User: The target is the 16S rRNA (guanine(966)-N(2))-methyltransferase RsmD from the Nitrospinae/Tectomicrobia group.

Target sequence: MRIIGGRARGRRLASPRGETVRPTGDRVREALFNIWGQNLEGVRLLDVCAGSGAISLEALSRGAAEAVALEVDPGLCRRLEEEAGRLGLSAGLKVVRGDARRELARLRQSGAPPFDLAFVDPPWRETALRRELADLLFEPSALCREAAVEVPRGEEFMAPAGAELIRQSRYGDTRLCFLRVREGRGA

Starting minibinder: MRRITDAQIRRFRNELYSARRSERPRIRERIRRFAERNQRYLSESQKEQFLVILFAEGMRDFRFR

Modelled complex:
């Protein structure tokens, strides 16, 4: 697995061993950032269920101002911090160890401005959690302007009430569902 | 050289995000004309970014030639 673009392009990412979480593939990451952009200067990203942190590291390599990575596993959190240091990408990274639902609630209560982008990829089998996390990004108020959700091929996915599904693309056994905060909200 | 930067495209995204709902169709049409006029200078990634920006009503209304 490698960083695809930006200042760390071509650098290897350590593959997690014995882990229970599927890392986002190079093909999916490339497709994601073709939509989000090759230069993310000024962009704030929220990486929900960060896992190995490949999405966070890729965004930082492409110039993102900030990547906040939510991850419950302390070993994965430590590894992500170590990888960021090795790649020279630590400056914009914030690793938050905790349950994603709890941490999204904390972010909402903080009153901080919404993220420009969010990525959601809980464990493959956690269909109910995936839907819940997507809903929490947009209800009762938006925590992000746009999001992408990685969804297993056979799983139905419906946009949260506060968002609209603006694009969907398939990549083997998975697809990316792109969401945008709904235009009618508060406008 | 007429290169369109991701920063310029991100400004279009931000403009739509900040706009009142009633103004968004007019702004989207202006962005659409810009993208069409400049399409030979857009990378494939930039075309994909504009397709997302110009999306309305659950179906794609805009395509590059």
């Amino acid at each position: 697995m490698r960083i695809i673009g930006g200042r760390a392009r071509g650098r290897r990412l350590a593959s997690p061993r014995g882990e229970t979480v599927r890392p986002t593939g190079d093909r999916v990451r490339e497709a994601l950032f073709n939509i989000w952009g090759q230069n993310l200067e000024g962009v704030r990203l929220l990486d929900v269920c960060a896992g190995s942190g490949a999405i966070s590291l890729e965004a930082l390599s492409r110039g993102a101002a900030e990547a906040v990575a939510l991850e419950v596993d302390p070993g994965l959190c430590r590894r992500l911090e170590e990888e960021a240091g090795r790649l020279g990408l630590s400056a914009g990274l914030k690793v938050v160890r905790g349950d994603a639902r709890r941490e999204l609630a904390r972010l909402r209560q903080s009153g901080a401005p919404p993220f420009d982008l969010a990525f959601v990829d809980p464990p493959w089998r956690e269909t109910a959690l995936r839907r819940e996390l997507a809903d929490l990004l947009f209800e009762p108020s938006a925590l992000c302007r746009e999001a992408a959700v990685e969804v297993p091929r056979g799983e139905e996915f419906m946009a949260p009430a506060g968002a609209e599904l603006i694009r969907q693309s398939r990549y083997g056994d998975t697809r990316l569902c792109f969401l945008r905060v709904r235009e009618g909200r508060g406008a | 050289m007429r290169r369109i930067t991701d920063a310029q495209i991100r400004r279009f995204r931000n403009e739509l995000y900040s706009a009142r709902r009633s103004e968004r169709p007019r702004i989207r049409e202006r962005i659409r004309r810009f993208a069409e006029r400049n399409q030979r200078y857009l990378s494939e990634s930039q075309k994909e970014q504009f397709l997302v920006i110009l999306f309305a009503e659950g179906m794609r209304d805009f395509r590059f030639r």

Advisor: All structures and binding effects discussed here come from computer prediction rather than laboratory testing.

User: How would you characterise the impact of the binder swap F55M on the bound state?

Advisor: The bound state is predicted to be strongly destabilised. Phe55, in the loop after helix 3, rests against the target's Ile166 and hydrogen-bonds through its backbone to Arg180. With methionine, no reliable binding arrangement emerges, suggesting that a flexible chain substitutes poorly for the flat ring. The starting design remains the parent, on which the next swap is made.

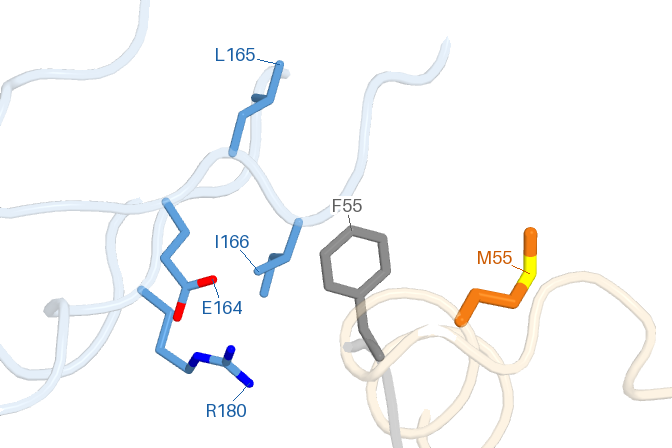
F55M near target Ile166 and Arg180, with the old side chain gray, the new one orange and target residues blue. Dashes in these pictures mark polar contacts in a single prediction; some don't hold up in repeat predictions, and the text doesn't count them.

User: Evaluate the effect of S45A on affinity.

Advisor: Predicted affinity falls sharply. Ser45, on helix 3, hydrogen-bonds to the target's Gln38 and the backbone of Asn34. Alanine lacks the hydroxyl, which probably explains why this candidate has no dependable placement.

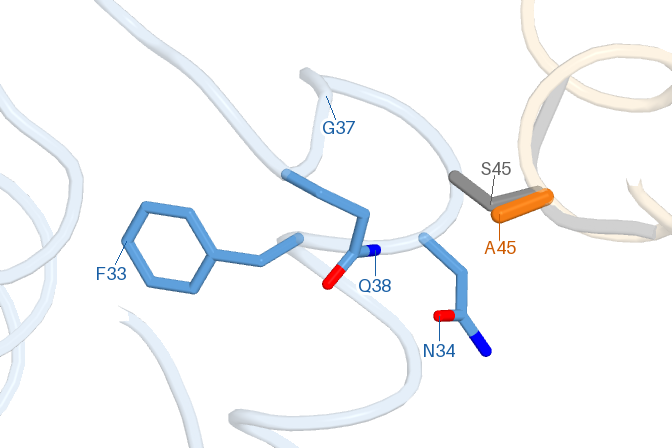
S45A laid onto the parent's pose, beside target Asn34 and Gln38.

User: How does R10D change binding?

Advisor: It severely erodes modelled binding. Arg10, on helix 1, bonds to the backbone of the target's Asn39 and Glu41 while lying against Leu40 and Val43. Short, negative aspartate is ill suited to donating those hydrogen bonds or covering nonpolar surface, and the docking becomes uncertain.

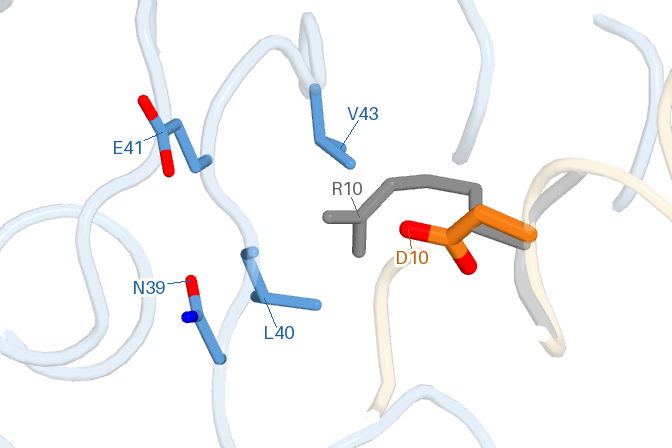
R10D laid onto the parent's pose, near target Asn39, Leu40, Glu41 and Val43.

User: Can R13Y be regarded as beneficial?

Advisor: No, it is predicted to be highly detrimental. Arg13, also on helix 1, forms a salt bridge with the target's Glu146 and a hydrogen bond to the Ile35 backbone. Neutral tyrosine cannot supply that bridge, a likely reason no convincing complex forms.

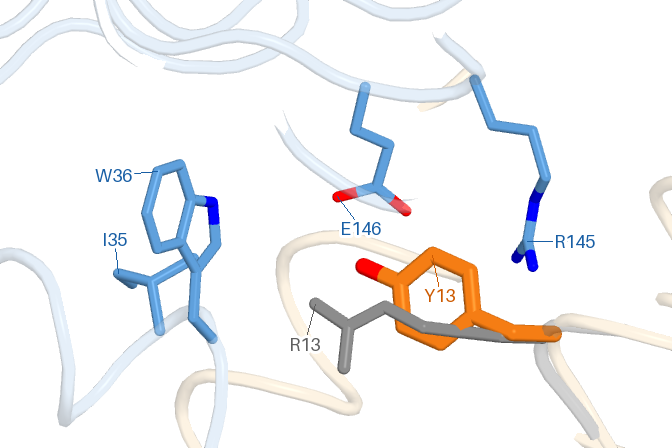
R13Y laid onto the parent's pose, near target Ile35 and Glu146.

User: What does Q49M do to the bound state?

Advisor: It greatly destabilises the computed complex, leaving the binder's position unresolved. Gln49, on helix 3, sits against the target's Ile35 and Gly37. Methionine could plausibly do the same, so these contacts don't explain the loss.

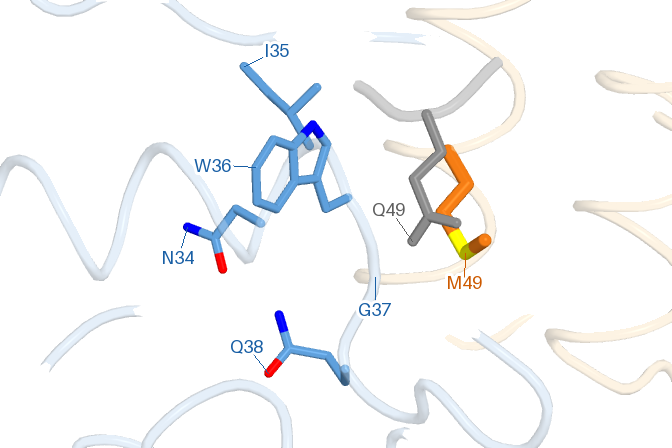
Q49M beside target Ile35 and Gly37.

User: How does R21P affect affinity?

Advisor: Predicted affinity increases. Arg21, on helix 2, only grazes the target's Glu183, Gly184 and Ala187, and proline just brushes Gly184. With so little contact, the gain may come from proline stiffening the binder's backbone. This candidate becomes the parent.

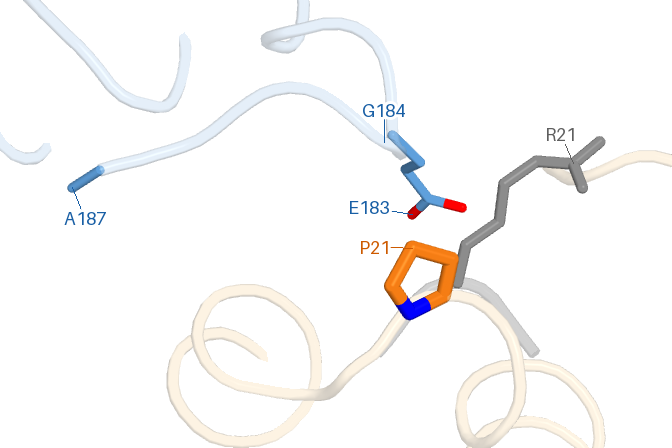
R21P near target Glu183, Gly184 and Ala187.

User: Briefly, how does R28F change binding?

Advisor: It erodes predicted binding badly. Arg28, on helix 2, pairs with the target's Glu183, though it also lies near the like-charged Arg180. Phenylalanine removes both attraction and repulsion, and no trustworthy arrangement remains, so the salt bridge seems to matter more.

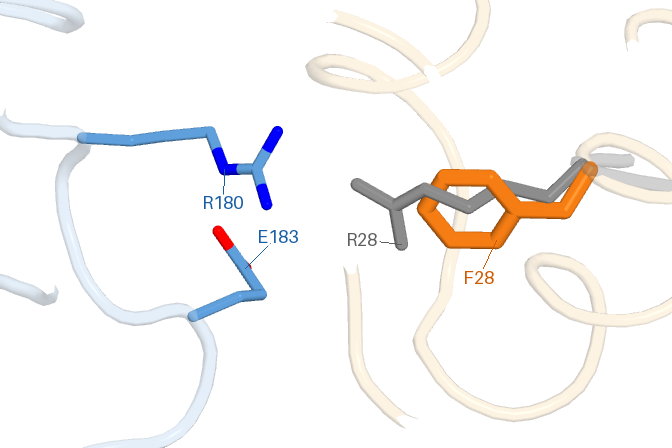
R28F near target Arg180 and Glu183.

User: Is V52F beneficial for engaging the target?

Advisor: Yes, the prediction is that it helps. Val52, on helix 3, touches the target's Ile35, Ile166 and Arg167. Phenylalanine gives up Arg167 but reaches Glu146 and Arg180, keeping the other contacts and its backbone bond to Arg180. The binder's Tyr17 also settles against those two residues and hydrogen-bonds to Glu146. The ring apparently fills space that valine leaves open. The parent now carries R21P/V52F.

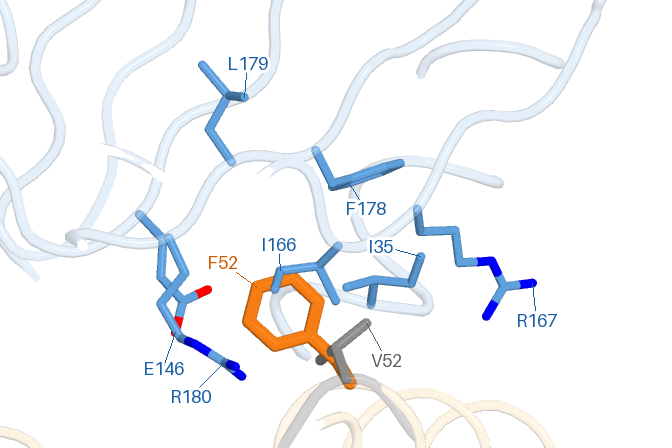
V52F among target Ile35, Glu146, Ile166, Arg167 and Arg180.

User: How would you describe the bound state with F55Q?

Advisor: It is destabilised in the model. Glutamine gains a hydrogen bond to the target's Arg167 but loses phenylalanine's contact with Ile166 and backbone bond to Arg180. Together with the methionine result, this suggests that an aromatic ring suits the spot.

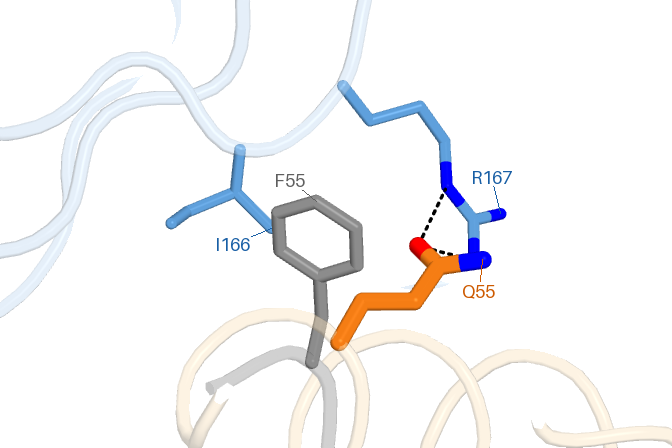
F55Q beside target Ile166 and Arg167.

User: Evaluate E48Q for its effect on affinity.

Advisor: Expected affinity drops steeply. The salt bridge from Glu48, on helix 3, to the target's Arg167 becomes a hydrogen bond from neutral glutamine, and the binder's Phe52 loses its hold on Arg180. New contacts from binder Arg24 and Ala56 don't compensate. Since the side chains are similar in shape, charge is probably what counts.

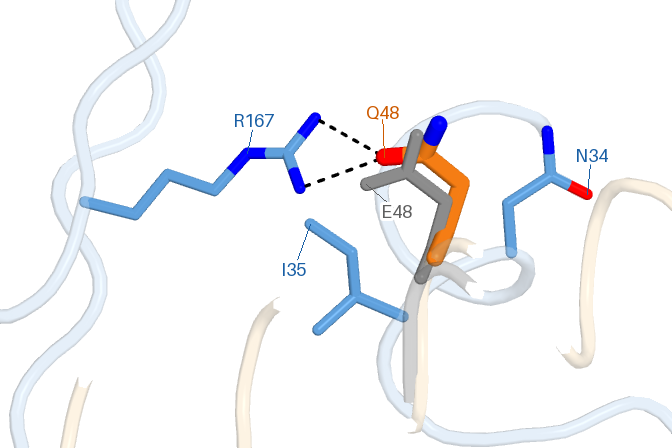
E48Q near target Asn34, Ile35 and Arg167.

User: What does P21N do to binding?

Advisor: It greatly weakens computed binding. Neither residue touches the target steadily, so local contacts offer no explanation. Elsewhere, binder Arg10, which in this parent bonds to the target's Trp36 backbone, switches to Asn39, and binder Phe52 loses its backbone bond to Arg180. That fits the idea that proline helps indirectly, by holding the binder's shape.

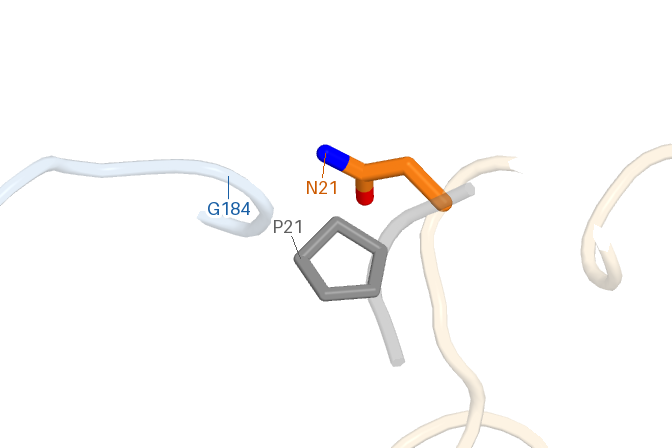
P21N near target Gly184.

User: Does R10I count as beneficial?

Advisor: No, it is predicted to be very harmful. Arg10 bonds to the target's Trp36 backbone and leans on Val43. Isoleucine is nonpolar enough for Val43, but it is shorter and has no side-chain donor, which may be why the binder finds no clear seat.

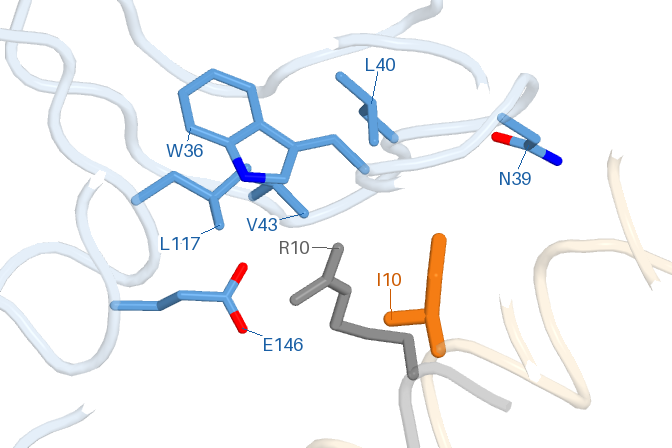
R10I near target Trp36, Val43 and Leu117.

User: What impact does R10F have on the bound state?

Advisor: The modelled complex is much less stable. Phenylalanine keeps the target's Val43 and adds Asp116 and Leu117, but forfeits arginine's bond to Trp36. Binder Ser45 also loses its packing against Asn34, and Phe52 shifts from Glu146 toward Arg167. Broader packing alone seems insufficient here.

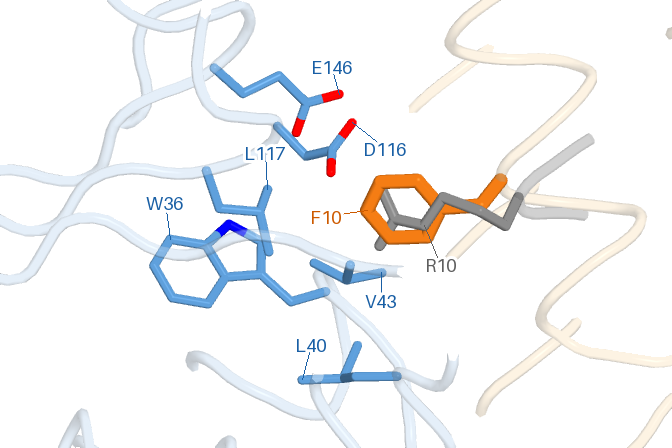
R10F among target Trp36, Val43, Asp116 and Leu117.

User: How does affinity respond to R13K?

Advisor: Predicted affinity decreases greatly. Lysine preserves the packing and salt bridge with the target's Glu146 but misses arginine's bond to the Ile35 backbone. Binder Arg10 also moves from Trp36 to Asn39, Leu40 and Glu41. Given that tyrosine fares poorly too, the position appears to need arginine's branched, charged tip to serve both partners.

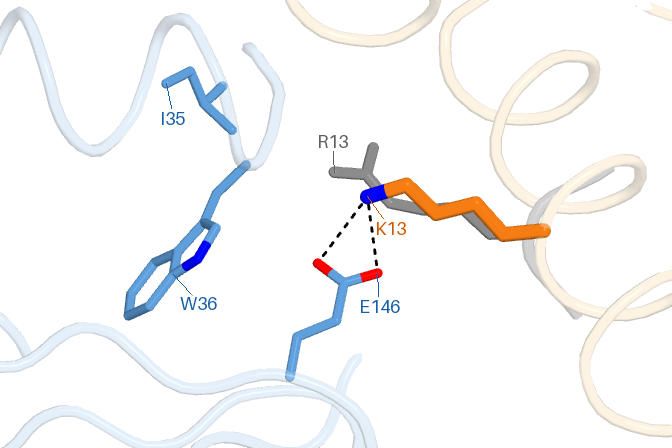
R13K near target Ile35, Trp36 and Glu146.

User: Explain briefly how R24E changes binding.

Advisor: It erodes predicted binding heavily. Arg24, on helix 2, only skims the target's Glu183 and Gly184. Glutamate presses against Glu183, bringing negative charges together, and that repulsion is the likely cause.

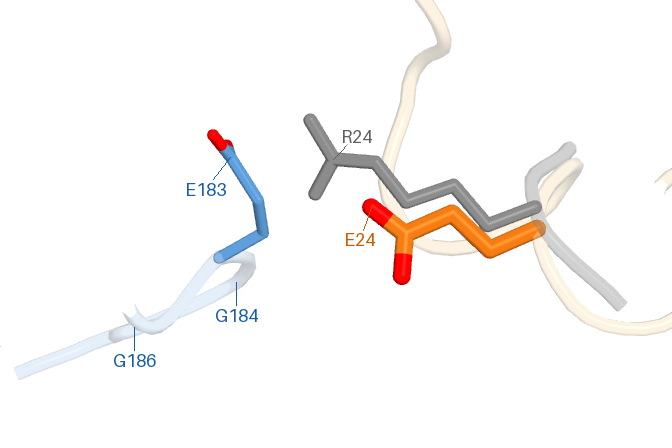
R24E near target Glu183 and Gly184.

User: Can R10W be regarded as beneficial?

Advisor: Yes, it is predicted to be beneficial. Tryptophan retains arginine's bond to the target's Trp36 backbone and contact with Val43, while extending to Asp116 and Leu117. Binder Asp6 also gains contact with Gly37. The indole seems to combine phenylalanine's packing with a hydrogen-bond donor, which the aspartate, isoleucine and phenylalanine side chains all lack. This swap is kept.

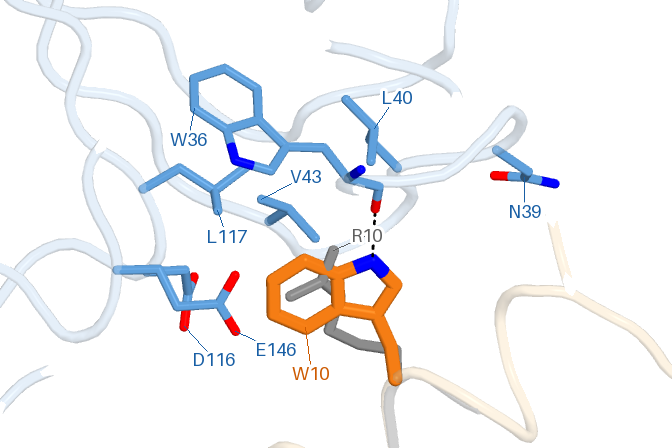
R10W among target Trp36, Val43, Asp116 and Leu117.

User: Which design comes out best, and what does this target want from a binder?

Advisor: The best is R10W/R21P/V52F, predicted to bind far better than the start, with a confidently modelled interface.

Its sequence: MRRITDAQIWRFRNELYSARPSERPRIRERIRRFAERNQRYLSESQKEQFLFILFAEGMRDFRFR

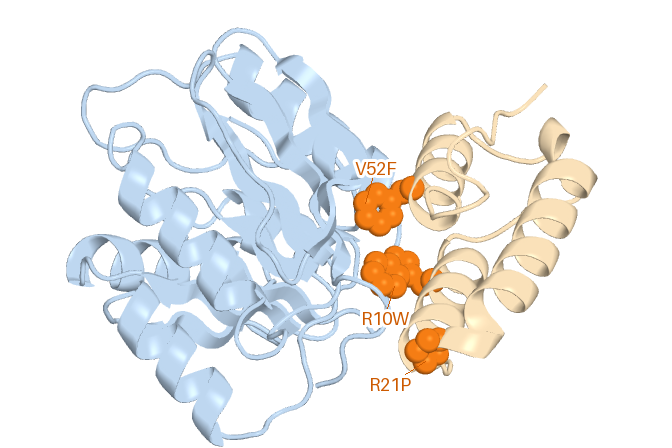
The whole final complex, with the target pale blue, the binder pale orange and side chains that differ from the start as orange spheres.

On helix 1, the predictions favor a large ring with a hydrogen-bond donor at binder position 10, covering the target's Val43 and Leu117 while bonding to the Trp36 backbone. They favor arginine at 13, linking Ile35 and Glu146. Binder Asp6 and Tyr17 add hydrogen bonds, though no swap tests them.

On helix 2, they favor proline at 21, probably for rigidity, and Arg28 opposite the target's Glu183. On helix 3 and the following loop, they favor Ser45's hydroxyl, Glu48's negative charge facing the target's Arg167, Gln49 over methionine, and phenylalanines at 52 and 55 against the target's Ile166.

They disfavor an acid at binder position 24, neutralising the salt bridges at 13, 28 or 48, and giving up hydrogen bonds to the target's backbone, even through a swap as mild as arginine to lysine.